# A minibinder against a bacterial DUF469 domain-containing protein

The starting design is a 78-residue minibinder that lays its third helix across the sheet of a bacterial DUF469 domain-containing protein. Its first strand pairs, backbone to backbone, with a glycine-rich target strand and also touches a neighbouring target helix.

Target sequence: MKKRLRKKLRLGEFREYGFEIAFATDPRVSAATRNSVLDEFIEMIESRNLQFGGGGLREYSGFVAGPWRGSATDEDRQAVLQWLHAQAEIVAAKAGPMRDAWHG

Starting binder: MKELLKEIKKELEKSKSKKESKSKIEEFFEKLKKLKLSEEEKKEITKRLFLIVRRYVPGKVTVTYGPDGFGIRLNASN

Here is the predicted structure of the unmutated complex.
């Protein structure tokens, strides 16, 4: 099947995979520490050439996506989860399955 | 909430630069501050806005909600 024909149709070929992420900080940490944890999370996401949209105050959730017009991978999902589990200030972390960012 | 997301989507489709897009998103945040949104609504609208912005604004996009409020970062790496 030719690449140009699939691009012209666009239906079913516009897939940008990512995953939902949720994590919580220890309720005993300060607001300043919670801001630092969120900043560090975002820096880690960006270091993997990924993007994030979401937030929270103590319980955070959102969506992790790949670079512009690209996908995150399952390797990225596992690495993000492992990073979260390694943070002393984070008491819970969960990642959703890989899914198309455009199907909401 | 869906109405607000439709409005910002339309504004971003018309935008001709990252500077204009960022300005429109900051205006959207000001509208959100005037609403009595639940914590879950704030998280959801932030996620939904992120997915809209990354469709129309090339480069690195980060949209956040936290203790200091809503934020957006459009990296100058292009």
């Amino acid at each position: 099947m030719k690449k140009r024909l699939r691009k012209k149709l666009r239906l079913g070929e516009f897939r940008e995979y990512g995953f939902e992420i949720a994590f919580a900080t220890d309720p005993r940490v300060s607001a300043a520490t919670r801001n630092s944890v969120l900043d560090e999370f975002i820096e880690m996401i960006e270091s993997r050439n990924l993007q994030f949209g979401g937030g929270g105050l103590r319980e955070y959730s959102g969506f992790v996506a790949g670079p512009w017009r690209g996908s995150a991978t399952d390797e990225d999902r596992q690495a993000v989860l492992q990073w979260l589990h390694a943070q002393a200030e984070i008491v819970a972390a969960k990642a959703g399955p890989m899914r198309d960012a455009w199907h909401g | 909430m869906k109405e607000l997301l439709k409005e910002i989507k339309k504004e971003l489709e018309k935008s001709k630069s990252k500077k204009e897009s960022k300005s429109k998103i900051e205006e959207f945040f000001e509208k959100l501050k005037k609403l009595k949104l639940s914590e879950e609504e704030k998280k959801e609208i932030t996620k939904r806005l992120f997915l809209i912005v990354r469709r129309y604004v090339p480069g690195k996009v980060t949209v956040t909600y936290g203790p200091d409020g809503f934020g957006i970062r459009l990296n100058a790496s292009n």

All structures and outcomes here are computed, and none has been checked by experiment. Each trial makes one mutation in the current lead, the best binder so far.

## The pairing strand and its flanking loops

Problem 1. Binder Pro58, in a loop, rests against target Trp68. If we mutate Pro58 to Ala, should we expect the binder to improve?

Solution. No, expect no meaningful change. Alanine still meets Trp68, so the proline ring seems dispensable. The starting design remains the current lead.

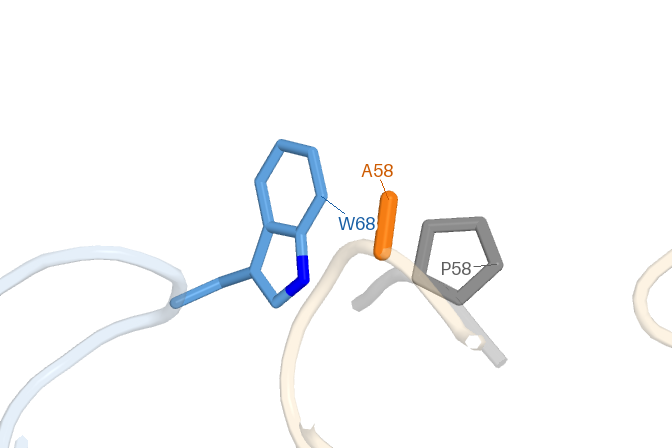
Binder Pro58 to Ala beside target Trp68, with the old side chain gray, the new one orange and the target blue. Throughout, dashed lines are the polar contacts of just the one model drawn; some don't hold up in repeat predictions, and the text doesn't count them.

Problem 2. Binder Val63, in the first strand, forms backbone hydrogen bonds with target Phe52 and Gly54. Does Val63 to Ile raise, lower or preserve binding?

Solution. It preserves predicted binding and is not kept. The backbone bonds persist, probably because both side chains suit a strand, and binder Leu51 picks up target Ala101.

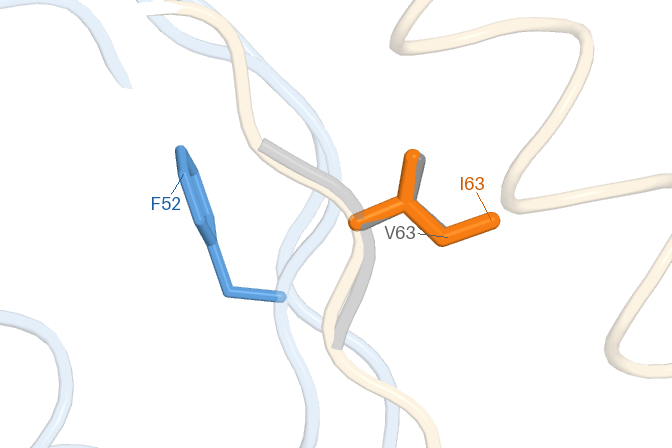
Binder Val63 to Ile beside target Phe52.

Problem 3. Binder Pro67, in the loop after that strand, lies against target Asn35 and Leu57. If we mutate Pro67 to Ala, does binding suffer?

Solution. No, predicted binding improves, and Ala67 joins the current lead. Alanine only grazes those residues, and binder Thr62 loses target Ile42, so the contacts do not explain the gain. Removing proline's backbone constraint may let the loop relax.

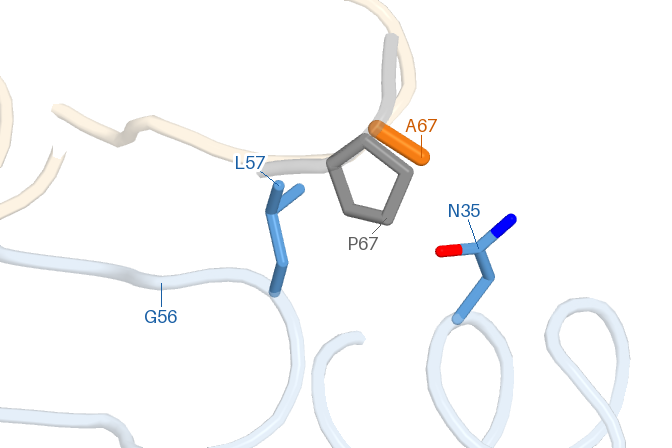
Binder Pro67 to Ala near target Asn35, Gly56 and Leu57.

Problem 4. Binder Tyr65 pairs its strand backbone with target Gly54 and Gly56 and covers Gly55, Gly56 and Leu57. Is there any binding penalty from Tyr65 to Gly?

Solution. Yes, a large predicted penalty, so tyrosine stays. Glycine retains the backbone bonds but none of the packing, and new contacts elsewhere do not compensate. Having no side chain, it probably leaves the strand too flexible.

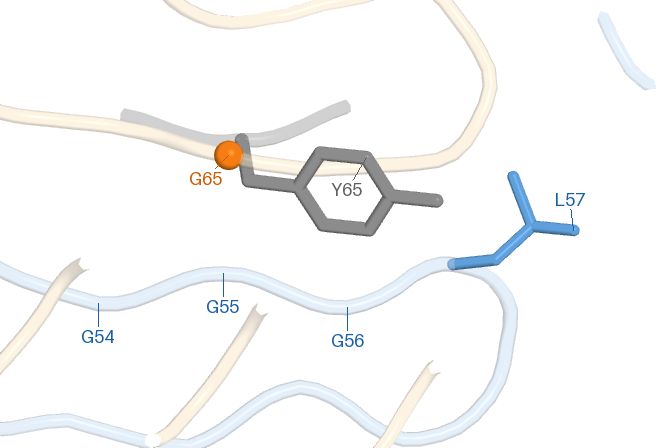
Binder Tyr65 to Gly along target Gly54 through Leu57.

## The helix end and the adjoining strand

Problem 5. Binder Arg54, late in the third helix, forms a salt bridge with target Glu16, hydrogen-bonds to Gln51 and the Gly66 backbone, and touches Ala65. After Arg54 to Ile, does binding go down?

Solution. No, predicted binding goes up, and Ile54 is carried forward. Isoleucine merely brushes target Gln51, Ala65, Trp68 and Ala101. Although some contacts disappear, binder Lys60 and Val61 gain hydrogen bonds to target Glu46 and Gln51 respectively, and binder Thr62 regains target Ile42. The shorter side chain may let the strand settle better, and arginine's polar bonds may scarcely repay the cost of shedding water.

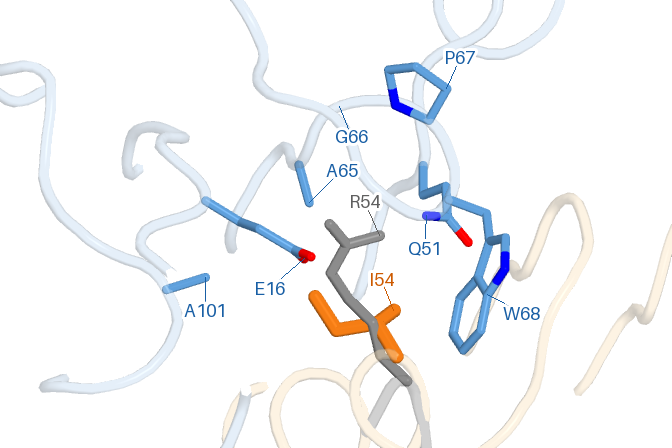
Binder Arg54 to Ile among target Glu16, Gln51, Ala65, Gly66, Trp68 and Ala101.

Problem 6. In this new lead, binder Val63 still pairs with target Phe52 and Gly54. Should we expect Val63 to Ile to improve the binder now?

Solution. No, expect about the same binding, so valine stays. The pairing is unchanged, and the extra carbon finds no new target contact.

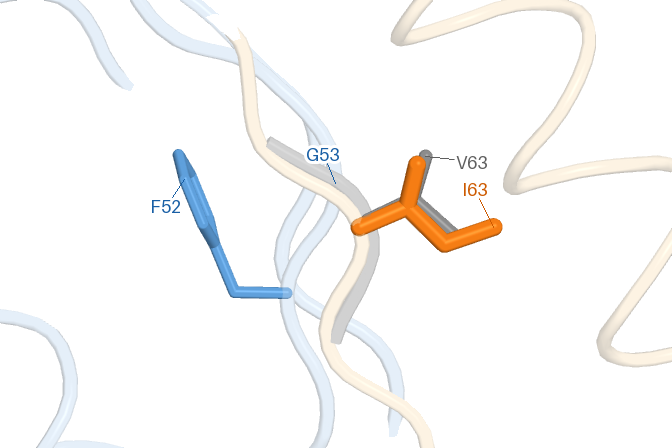
Binder Val63 to Ile beside target Phe52 and Gly53.

Problem 7. Besides its backbone pairing, binder Tyr65 now leans on target Gly56 and Leu57. Does Tyr65 to Phe raise, lower or preserve binding?

Solution. The prediction is that it preserves binding, and the current lead stands. Phenylalanine makes the same contacts, while binder Glu39 reaches target Leu57. The tyrosine hydroxyl appears unnecessary.

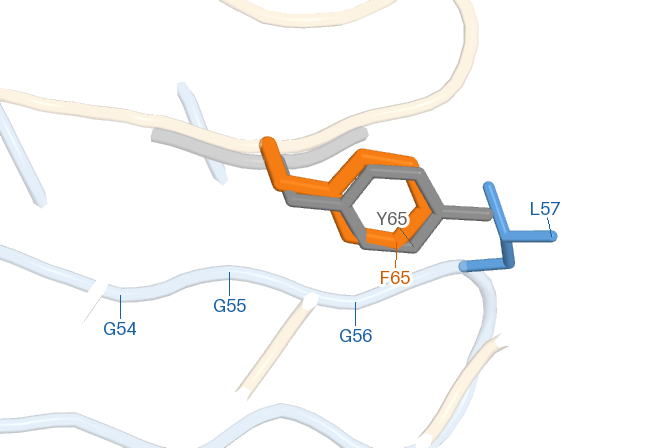
Binder Tyr65 to Phe along target Gly54 through Leu57.

Problem 8. Binder Val63 holds target Phe52 and Gly54 through its backbone. If we mutate Val63 to Ala, does binding suffer?

Solution. No, it is expected to hold steady, and the mutation is not kept. Alanine makes the same bonds as valine and isoleucine, suggesting that this position works mainly through its backbone.

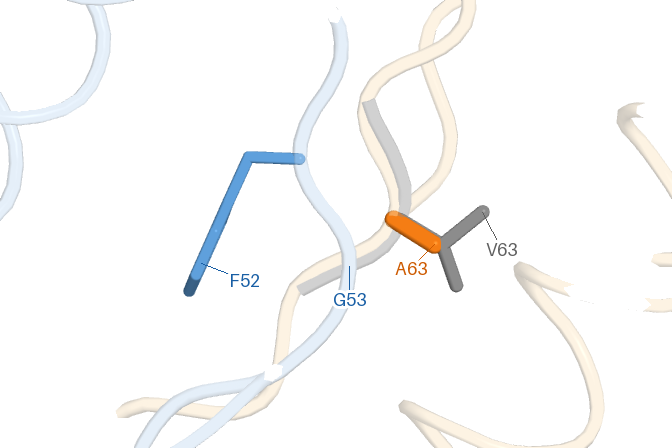
Binder Val63 to Ala beside target Phe52 and Gly53.

## The helix face on the target's sheet

Problem 9. Binder Leu51, in the third helix, contacts target Phe63 and Ala101. Does Leu51 to Gly carry any binding penalty?

Solution. Yes, the computed penalty is large, so leucine stays. Glycine has no lasting target contact, and binder Lys43 trades its usual contacts for a hydrogen bond to target Ser61. Lost hydrophobic packing and a less stable helix probably both contribute.

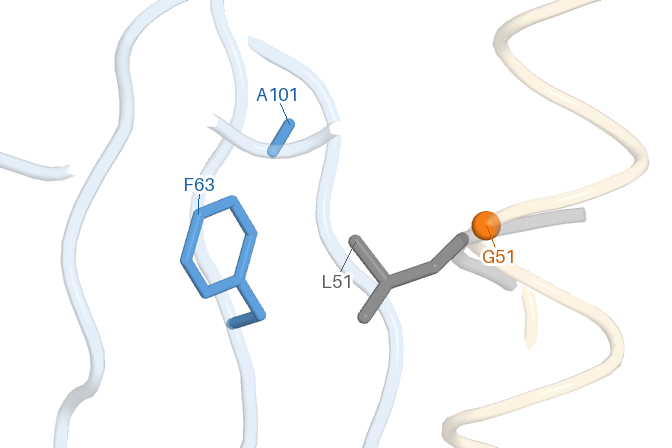
Binder Leu51 to Gly near target Phe63 and Ala101.

Problem 10. Binder Phe50 sits on a patch formed by target Gln51, Phe52, Gly53, Phe63 and Ala65. After Phe50 to Met, does binding go down?

Solution. Yes, predicted binding goes down, and phenylalanine stays. Methionine reaches the same residues, but the binder shifts and its Lys43 loses target Gly55, Gly56 and Glu59. A flexible chain probably seats the helix less precisely than a flat, nonpolar ring.

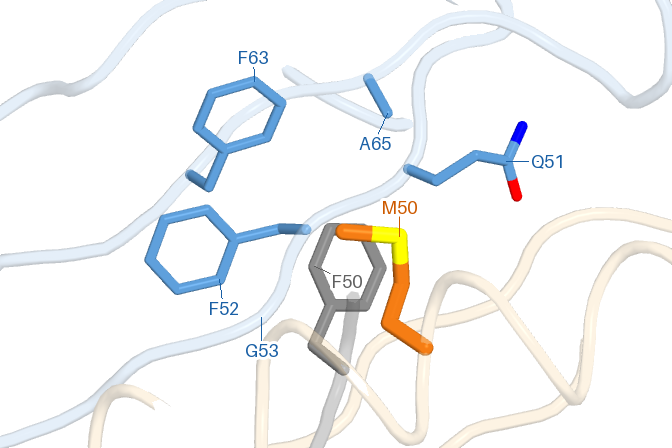
Binder Phe50 to Met among target Gln51, Phe52, Gly53, Phe63 and Ala65.

Problem 11. Binder Lys47, on the same helix, forms a salt bridge with target Glu20, touches Gly62 and Phe63, and lies near the positive Arg99. Should we expect an improvement from Lys47 to Val?

Solution. No, expect little change, so the current lead stands. Valine keeps only the contact with target Gly62. Losing the salt bridge may be offset by removing repulsion from Arg99.

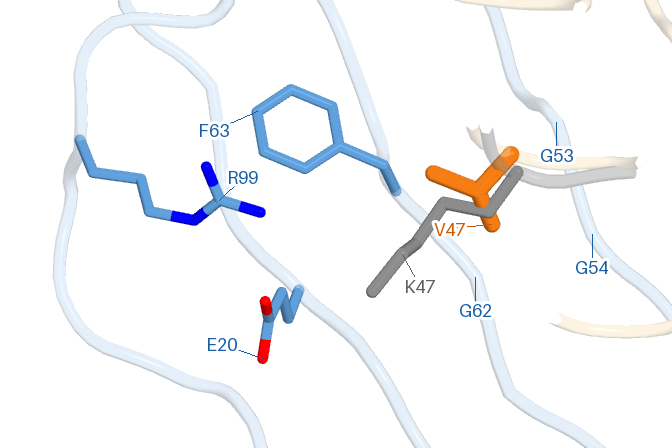
Binder Lys47 to Val near target Glu20, Gly62, Phe63 and Arg99.

Problem 12. Binder Thr46, also on this helix, sits against target Gly54. Does Thr46 to Arg raise, lower or preserve binding?

Solution. It sharply lowers predicted binding and is discarded. The binder can no longer be placed reliably, so its new contacts are unknown. Plausibly, the helix lies too close to the target's glycines to leave room for arginine.

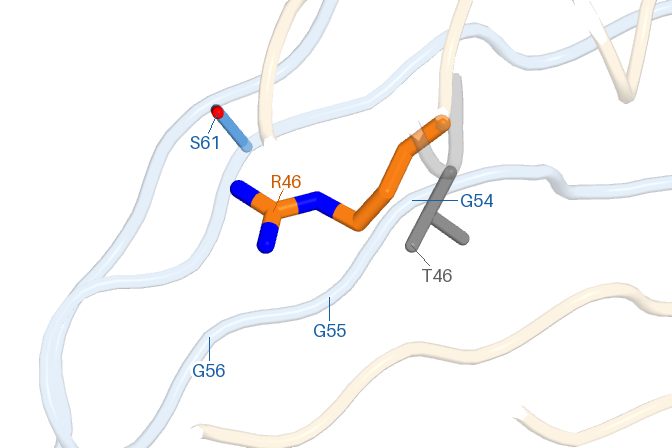
Binder Thr46 to Arg near target Gly54, Gly55, Gly56 and Ser61.

## Side chains along the pairing strand

Problem 13. Binder Tyr65 lies over target Gly56 and Leu57. If we mutate Tyr65 to Gln, does binding suffer?

Solution. No, modelled binding holds steady, and tyrosine stays. Glutamine loses the packing but keeps the strand pairing and adds a hydrogen bond to the target Gly56 backbone. Taken with glycine and phenylalanine, this suggests that the position needs a side chain that supports the strand, aromatic or not.

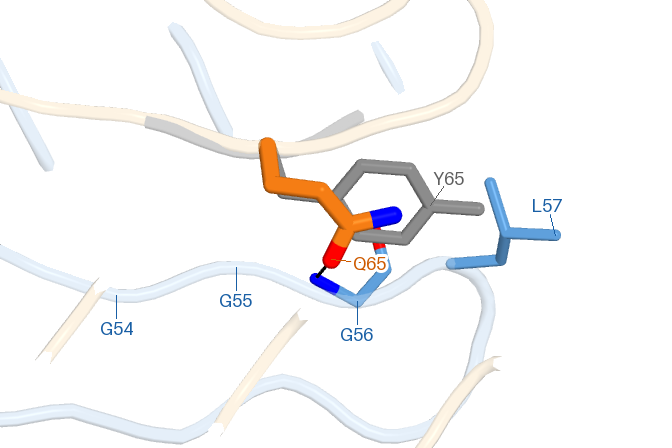
Binder Tyr65 to Gln along target Gly54 through Leu57.

Problem 14. Binder Thr64 touches Ile42 on the target's helix. Is there any binding penalty from Thr64 to Asn?

Solution. Yes, a heavy one is predicted, so threonine stays. Asparagine loses Ile42 and only skims target Gly54. Threonine's branched shape favors strands and its methyl group suits a nonpolar neighbour, and losing both features may explain the drop.

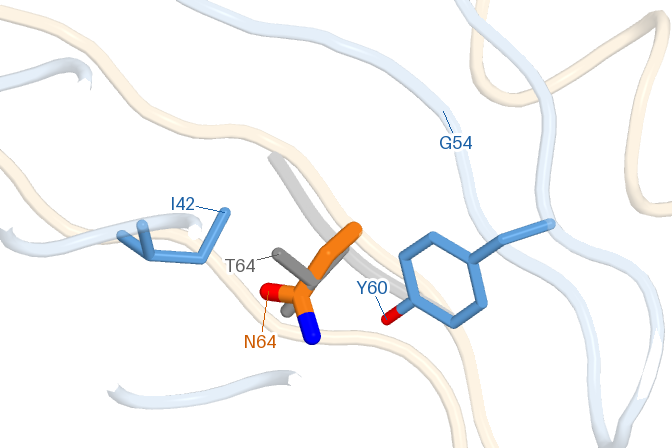
Binder Thr64 to Asn near target Ile42, Gly54 and Tyr60.

Problem 15. The backbone of binder Val61 hydrogen-bonds to target Gln51. After Val61 to Ile, does binding go down?

Solution. No, predicted binding stays level, and the current lead is unchanged. Isoleucine keeps that bond, presses against Gln51 and pairs with the target Phe52 backbone. Binder Arg55, however, now lies near target Arg10, and their repulsion may cancel the gains.

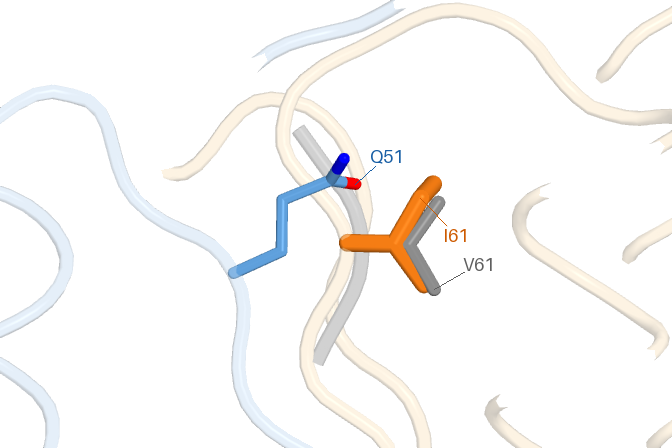
Binder Val61 to Ile beside target Gln51.

## The patch around target Gln51 and Ala65

Problem 16. Binder Phe50 covers target Gln51, Phe52, Gly53, Phe63 and Ala65. If we mutate Phe50 to Tyr, should we expect the binder to improve?

Solution. No, expect a steep decline, so phenylalanine stays. Tyrosine keeps these contacts except Ala65, while binder Lys47 loses target Phe63 and binder Leu51 loses target Ala101. The hydroxyl gains no hydrogen bond to the target and probably disturbs a snug, largely nonpolar fit.

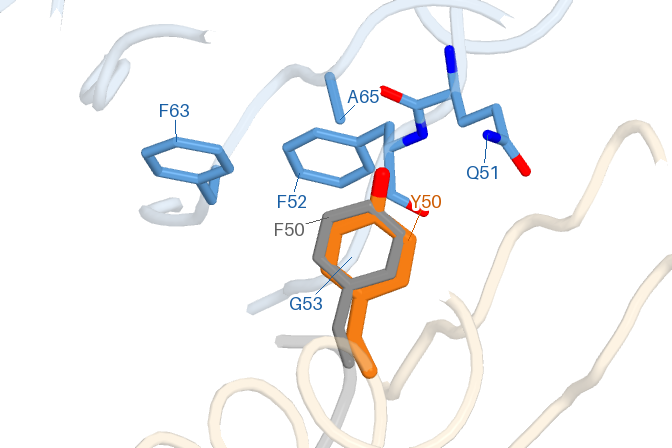
Binder Phe50 to Tyr among target Gln51, Phe52, Gly53, Phe63 and Ala65.

Problem 17. Binder Ile54 makes only light contact with target Gln51, Ala65, Trp68 and Ala101. Does Ile54 to Ala raise, lower or preserve binding?

Solution. It lowers predicted binding, so isoleucine stays. Alanine grazes target Gln51, Trp68 and Trp102, and such faint contacts explain little. A medium-sized nonpolar side chain may fill this space better than either tiny alanine or long, charged arginine.

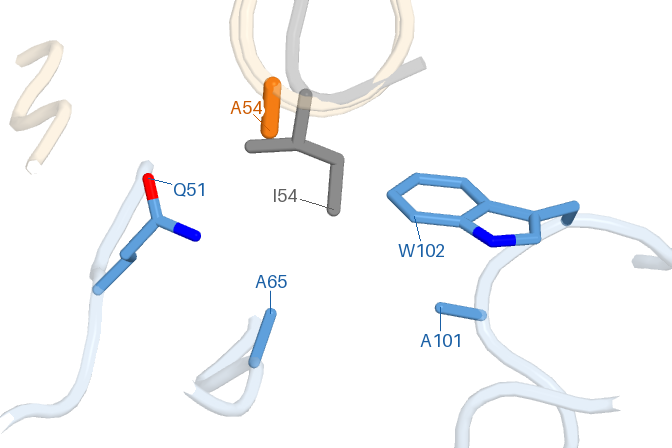
Binder Ile54 to Ala near target Gln51, Ala65, Ala101 and Trp102.

## What this target wants from a binder

The best design carries Pro67 to Ala and Arg54 to Ile. It is predicted to bind better than the starting design, and its interface is modelled with confidence.

Final binder: MKELLKEIKKELEKSKSKKESKSKIEEFFEKLKKLKLSEEEKKEITKRLFLIVIRYVPGKVTVTYGADGFGIRLNASN

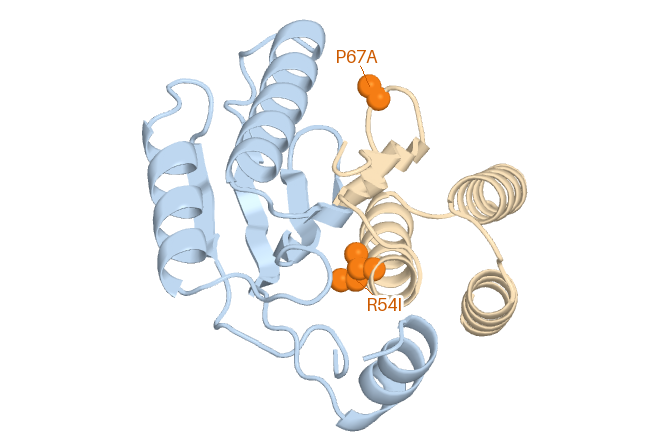
The final complex, with the target pale blue, the binder pale orange and the mutated side chains, Ile54 and Ala67, as orange spheres.

The predictions favor a helix fitted closely to the target's sheet. Binder Phe50 and Leu51 supply the nonpolar core around target Phe63, with compact binder Thr46 over target Gly54. At binder position 54, isoleucine fares best of the residues tried, and the salt bridge from binder Lys47 appears optional.

They also favor a well-ordered strand paired with target Phe52, Gly54 and Gly56, with binder Thr64 against target Ile42. On the binder, position 65 accepts tyrosine, phenylalanine or glutamine, positions 58, 61 and 63 tolerate the modest nonpolar swaps tried, and loop position 67 prefers alanine to proline.

The predicted liabilities in the binder are glycine at 51 or 65, arginine at 46, asparagine at 64 and tyrosine at 50, with smaller penalties for methionine at 50 and alanine at 54. Overall, close fit and a steady backbone appear to matter more than extra polar contacts.